Student: What is the target, and where does a binder meet it?

Tutor: It is a helix-turn-helix transcriptional regulator, or possibly one domain of it. The site spans helices and loops, mixing aromatic and aliphatic side chains with polar and charged ones. All structures and binding changes here are computed, not measured.

Student: The target sequence is: MPPDDLPPWIQQHRWAVGQRLRTLRLDKGLTQMQLGARAGIDNKTISRIENGRYPTSIDQIARLARALDVPSFRLFHDCDP

The starting design, a 71-residue minibinder, is: MEEEFKEVIKLIKTGTEEGIKKGRELADEILRLYNRLRAEGKPEYMETLFFLLYAYFTIDYYLWKAEKRNS

Here is the predicted structure of the unmutated complex.
Amino acid sequence: MPPDDLPPWIQQHRWAVGQRLRTLRLDKGLTQMQLGARAGIDNKTISRIENGRYPTSIDQIARLARALDVPSFRLFHDCDP
Amino acid sequence: MEEEFKEVIKLIKTGTEEGIKKGRELADEILRLYNRLRAEGKPEYMETLFFLLYAYFTIDYYLWKAEKRNS
């Protein structure tokens, strides 16, 4: 169930954030459980974030970025050198 | 707010000290508003909260790019 009739552009960005999280996690060789343990976030919540089904907070973004050893903006933007 | 956001992004892209300062100031304002609305926890704020989150990290990204270009 979508939680609150999100406009399509917001849902698109939420999916993009989730896909970036998944890509960064796999690049580091982590399972969702391992990332969750590092970030202090339940592994089911990690799965929901990656699938764009969770209203992620700034605190959760910061924890995920730290666990992945990347700047937080990497979850919102591509930072190719 | 949305119009100010777009103008500040343009200023950050110039790489000037003034543009970077305005970007940091706006990021601080966005964070304060985000925290206030999140604490209120009303469902109707979900769209606004995600926009503020997106805007905050977009400013952060362009500040990073501007600093990297100037270093």
């Amino acid at each position: 169930m979508p939680p609150d009739d999100l406009p399509p552009w917001i849902q698109q960005h939420r999916w993009a954030v989730g896909q970036r999280l998944r890509t960064l996690r796999l690049d580091k060789g982590l399972t969702q459980m391992q990332l969750g343990a590092r970030a202090g976030i339940d592994n089911k919540t990690i799965s929901r974030i990656e699938n764009g089904r969770y209203p992620t907070s700034i605190d959760q973004i910061a924890r995920l970025a730290r666990a992945l050893d990347v700047p937080s903006f990497r979850l919102f933007h591509d930072c190719d050198p | 707010m949305e119009e100010e956001f777009k103008e500040v992004i343009k200023l950050i892209k110039t790489g000037t000290e003034e543009g970077i300062k305005k970007g940091r100031e706006l990021a601080d304002e966005i964070l304060r508003l985000y925290n206030r609305l999140r604490a209120e926890g009303k469902p109707e704020y979900m769209e606004t909260l995600f926009f503020l989150l997106y805007a905050y990290f977009t400013i952060d990204y362009y500040l990073w790019k501007a600093e990297k270009r100037n270093s």

What happens in the first round, with Phe50→Glu and Tyr54→Ile in the binder's third helix?

Tutor: Predicted affinity is higher, and both mutations carry forward. The starting design has no reliable placement on the target. Now Glu50 lies against the target's Trp9, Ile10 and Arg14, forming a salt bridge with the arginine, while Ile54 meets target Trp9 and His13. Charge pairing and compact hydrophobic packing could both help, but this round cannot separate them.

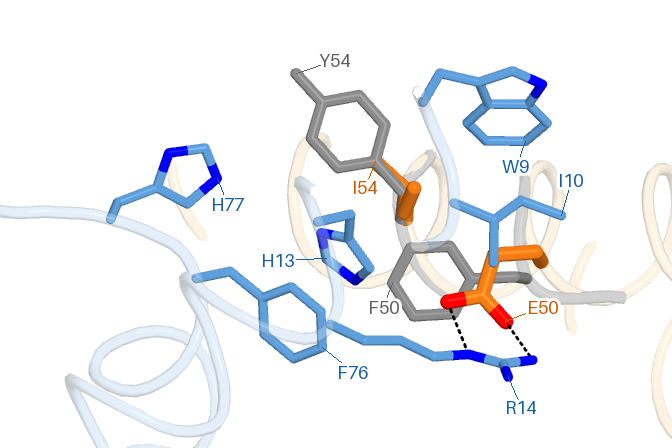
Phe50→Glu and Tyr54→Ile near target Trp9, Ile10, His13 and Arg14, with old side chains gray, new ones orange and target residues blue. In every panel, a dashed line is a polar contact in that particular model; some don't hold up in repeat predictions, and the text doesn't count them.

Student: Taking that as the best design so far, what about Phe57→Met in the same helix?

Tutor: It is predicted to destabilize the complex greatly. Phe57 nestles among the target's Ile58, Ile61, Ser72 and Phe76; with methionine, the binder's placement becomes uncertain. A flexible chain probably cannot fill this largely hydrophobic patch as a broad, rigid ring does. Phenylalanine stays.

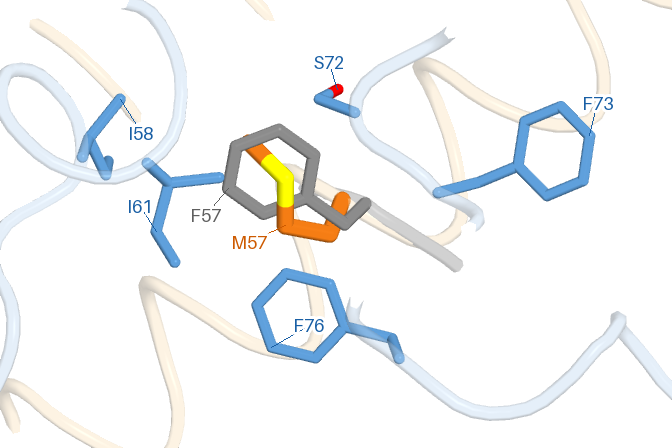
Phe57→Met beside target Ile58, Ile61, Ser72, Phe73 and Phe76.

Student: And reversing a charge with Glu50→Arg?

Tutor: Predicted affinity is far lower, so glutamate remains. The salt-bridge partner of target Arg14 becomes another positive charge, which would plausibly repel it, and no dependable arrangement of the complex emerges.

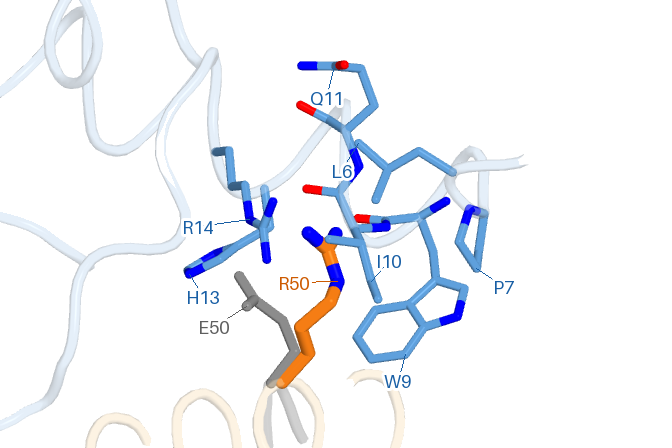
Glu50→Arg, overlaid on the earlier design's pose, near target Trp9, Ile10 and Arg14.

Student: What does Glu50→Val do?

Tutor: It too is predicted to destabilize the complex severely, and is dropped. The binder has no clear position. Valine is short and uncharged, so it cannot replace glutamate's pairing with target Arg14. Repulsion alone therefore seems insufficient to explain this position's sensitivity.

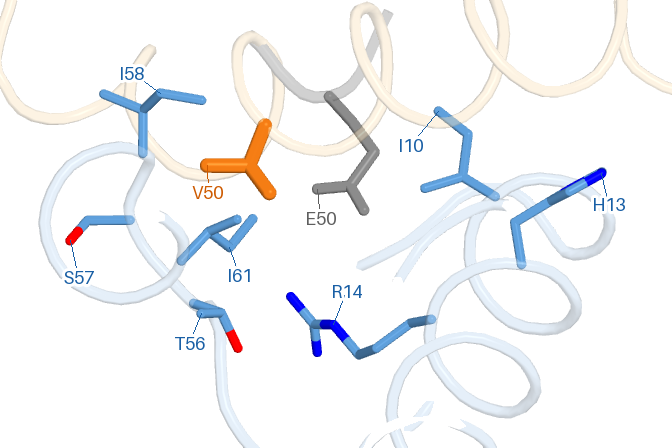
Glu50→Val with target Ile10, His13, Arg14 and Ile58.

Student: How about Glu50→Met?

Tutor: Again predicted affinity is much lower, and the docking is uncertain. Methionine has roughly glutamate's reach and could in principle suit target Trp9 and Ile10, which suggests that the missing ingredient is the negative charge. Glu50 stays.

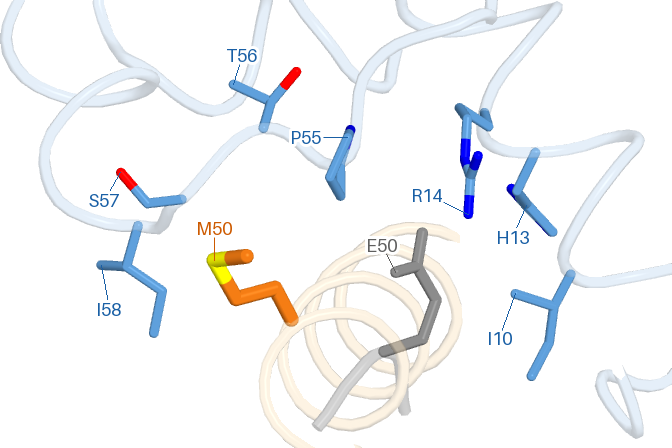
Glu50→Met with target Ile10, His13, Arg14 and Ser57.

Student: One helical turn along, what comes of Ile54→Asp?

Tutor: Predicted affinity falls sharply, so isoleucine is retained. It rests against the rings of target Trp9 and His13, whereas the aspartate variant cannot be placed reliably. Burying a small charged group there probably costs hydration while giving up nonpolar contact.

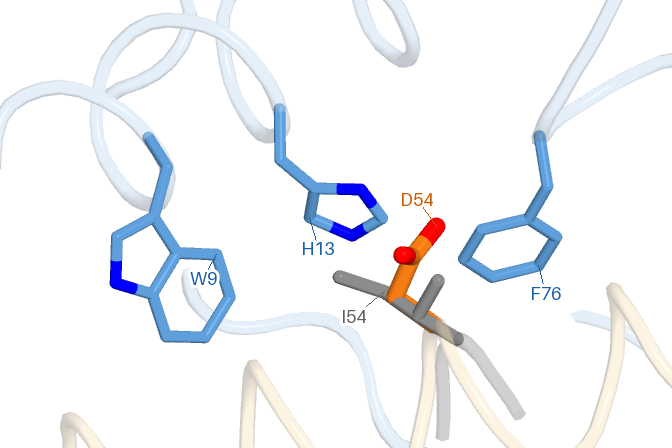
Ile54→Asp near target Trp9, His13 and Phe76.

Student: What about Arg38→Leu, in the binder's second helix?

Tutor: Predicted affinity is lower, though the drop is less severe. Arg38 touches target Ser57, and with leucine the binding geometry is unresolved. A long polar side chain may suit that loop residue better than a shorter, greasy one. Arginine is kept.

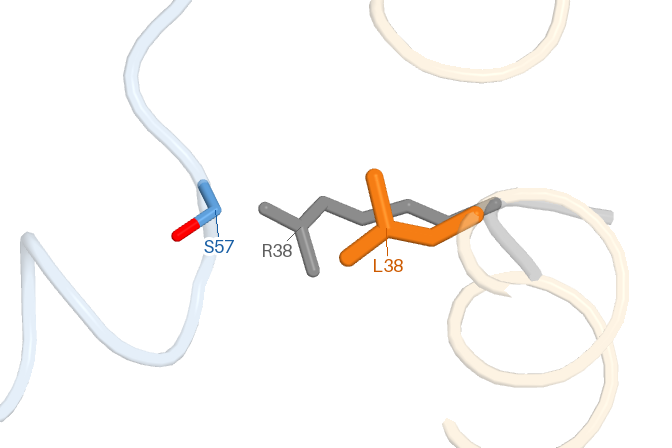
Arg38→Leu beside target Ser57.

Student: Back in the third helix, how does Leu53→Ile fare?

Tutor: It is predicted to stabilize the complex, giving a new best design so far. Leucine contacts target Ser57, Ile58 and Phe76; isoleucine keeps only the hydrophobic pair, Ile58 and Phe76. Branching closer to the backbone may fit them better. Touching more residues is not automatically an advantage.

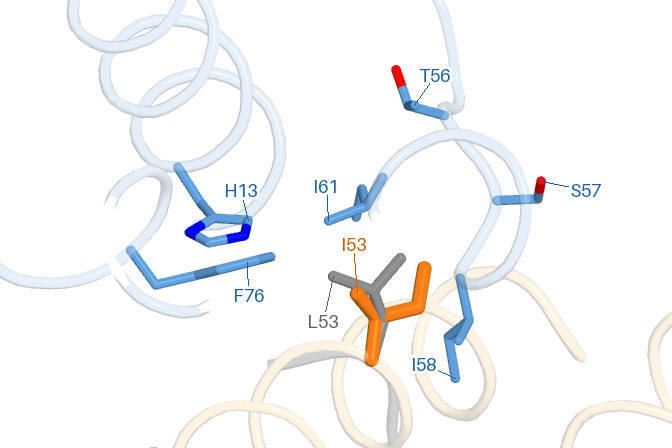
Leu53→Ile among target Ser57, Ile58, Ile61 and Phe76.

Student: On that design, Glu50→Phe restores the starting residue. What follows?

Tutor: Much lower predicted affinity, so the reversal is discarded. Glu50 here contacts target Trp9, Ile10 and His13 and pairs with Arg14; phenylalanine leaves the binder without a settled position. Since Ile54 is still present, this shows that glutamate matters to the prediction in its own right, probably through its charge.

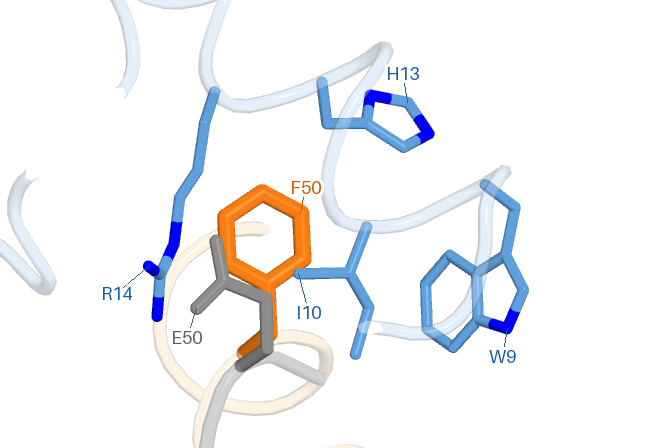
Glu50→Phe near target Trp9, Ile10, His13 and Arg14.

Student: And Phe57→Lys?

Tutor: The complex is predicted to be strongly destabilized, and Phe57 stays. The ring's contacts with target Ile58, Ile61, Ser72 and Phe76 give way to an uncertain placement. Like methionine, lysine lacks an aromatic face, and its charge is probably unwelcome in this patch.

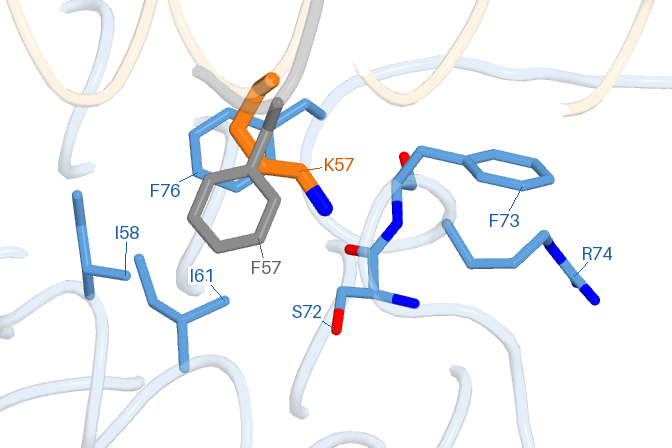
Phe57→Lys, overlaid on the earlier design's pose, near target Ile58, Ile61, Ser72 and Phe76.

Student: What does Ile20→Met do in the second helix?

Tutor: Predicted affinity is higher, and Met20 joins the best design so far. Neither residue makes lasting contact with the target. Elsewhere, binder Tyr61 gains a hydrogen bond to the backbone of target Asp78. The effect may be indirect, but the contacts do not explain how it arises.

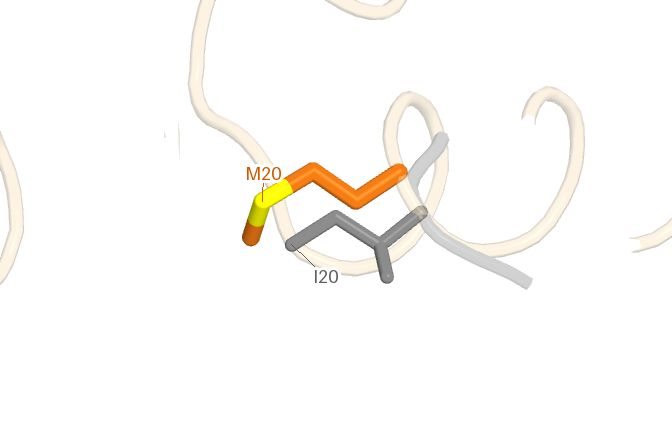
Ile20→Met, with no target residue close enough to be drawn.

Student: In the same helix, what about Tyr34→Phe?

Tutor: That is predicted to destabilize the complex greatly, so tyrosine remains. Tyr34 lies against target Ser57 and Ile58 and hydrogen-bonds to the Ile58 backbone. Phenylalanine lacks only the hydroxyl, yet the binder no longer docks convincingly, suggesting that this bond is an anchor.

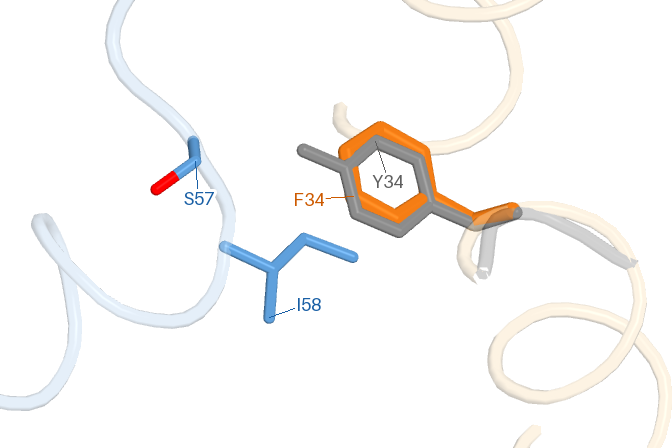
Tyr34→Phe, overlaid on the earlier design's pose, beside target Ser57 and Ile58.

Student: And Lys13→Gln, in the binder's first helix?

Tutor: Predicted affinity is essentially unchanged. Neither side chain consistently reaches the target, which fits that result. The mutation is not carried forward.

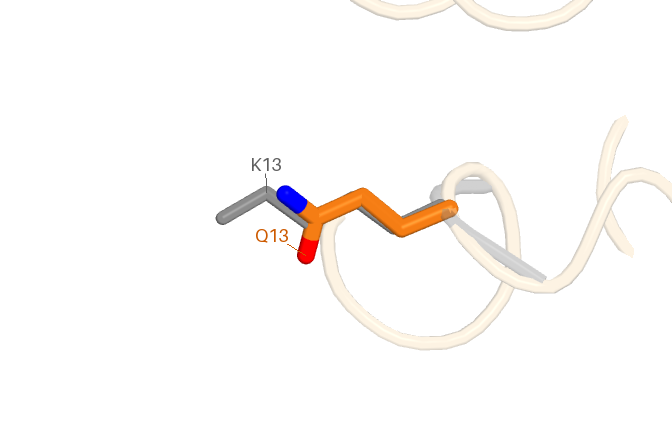
Lys13→Gln, with no target residue near enough to show.

Student: What happens when Asp60→Met and Tyr61→His come together in the third helix?

Tutor: Predicted affinity is lower, and neither is kept. Met60, like aspartate, only grazes target Phe73. His61 still meets Phe73 but loses tyrosine's contact with target His77 and its hydrogen bond to the Asp78 backbone. Packing also disappears between binder Glu50 and target Arg14, and between binder Thr58 and target His77. The smaller ring may be responsible, but the two mutations cannot be judged separately.

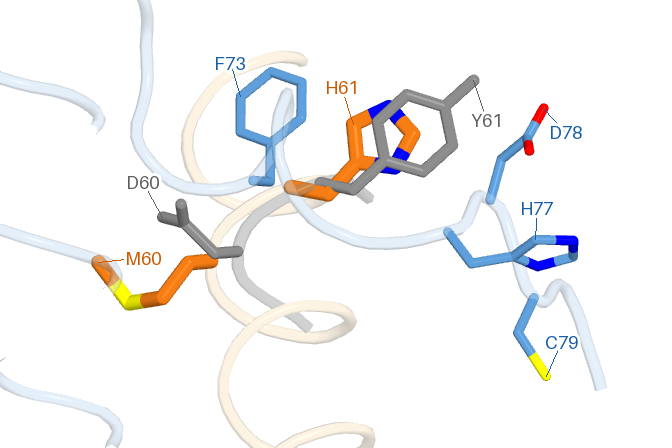
Asp60→Met and Tyr61→His near target Phe73, His77, Asp78 and Cys79.

Student: How does Tyr34→Trp compare with the best design so far?

Tutor: Its predicted affinity is far lower, so Tyr34 stays. Tryptophan still touches target Ser57 and Ile58 but lacks the backbone hydrogen bond. Binder Met46 gains contact with target Pro7, while binder Tyr61 loses its links to target His77 and Asp78. Both replacements at position 34 point to a need for tyrosine's well-placed hydroxyl.

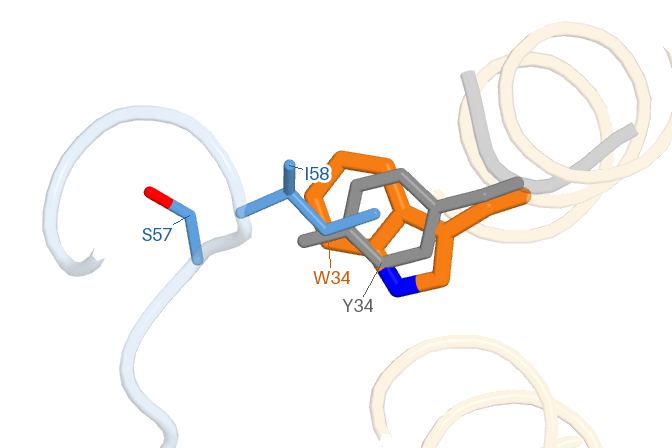
Tyr34→Trp beside target Ser57 and Ile58.

Student: And a round with Asp60→Gln alone?

Tutor: It is predicted to stabilize the complex and is kept. Where aspartate only brushes target Phe73, glutamine rests against it, and binder Phe57 now reaches that ring too. A longer, neutral side chain probably suits the aromatic surface better. Binder Tyr61 loses its hydrogen bond to target Asp78, so that bond appears dispensable.

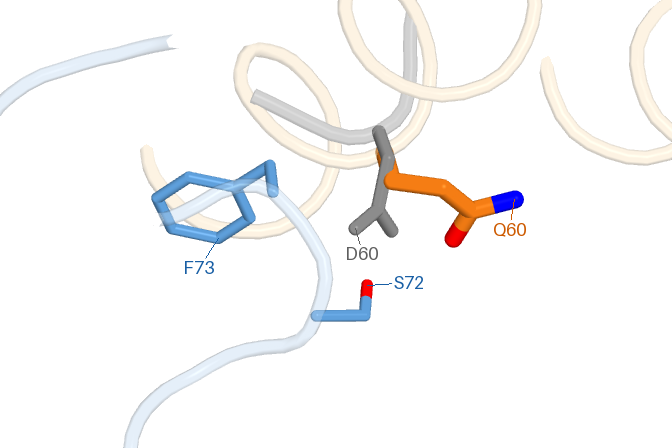
Asp60→Gln beside target Ser72 and Phe73.

Student: Which design is best overall?

Tutor: The one combining Ile20→Met, Phe50→Glu, Leu53→Ile, Tyr54→Ile and Asp60→Gln, with far higher predicted affinity than the start and a confidently modelled interface: MEEEFKEVIKLIKTGTEEGMKKGRELADEILRLYNRLRAEGKPEYMETLEFLIIAYFTIQYYLWKAEKRNS

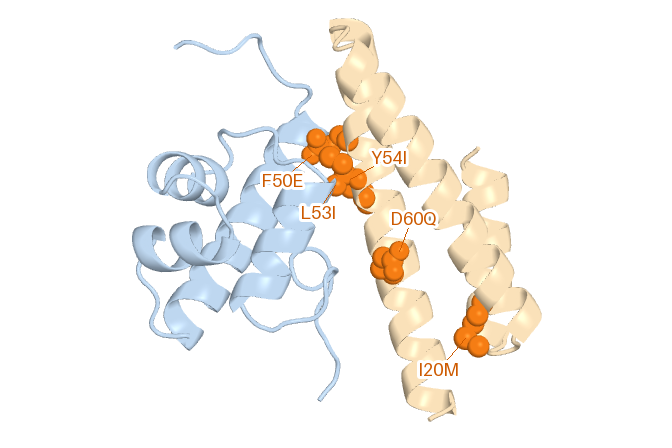
The final complex, with the target pale blue, the binder pale orange and side chains that differ from the start as orange spheres.

Student: So what does this target want from a binder?

Tutor: The predictions favor a hydrophobic center with precise polar anchors, presented mostly by the binder's third helix. At the center, they favor aromatic Phe57 and branched Ile53 against target Ile58 and Phe76, with nonpolar Ile54 beside target His13. The apparent anchors are negatively charged Glu50, paired with target Arg14, and Tyr34, bonded to the backbone of target Ile58. Around target Phe73, they favor neutral Gln60 and, less certainly, Tyr61. Binder Arg38 and Met20 are also preferred, for less clear reasons. Binder Leu31, Met46, Glu47, Tyr56, Thr58 and Trp64 complete the interface, though no round tests them.

The predictions argue against removing the negative charge at binder position 50, the hydroxyl at 34 or the ring at 57, and against putting aspartate at 54.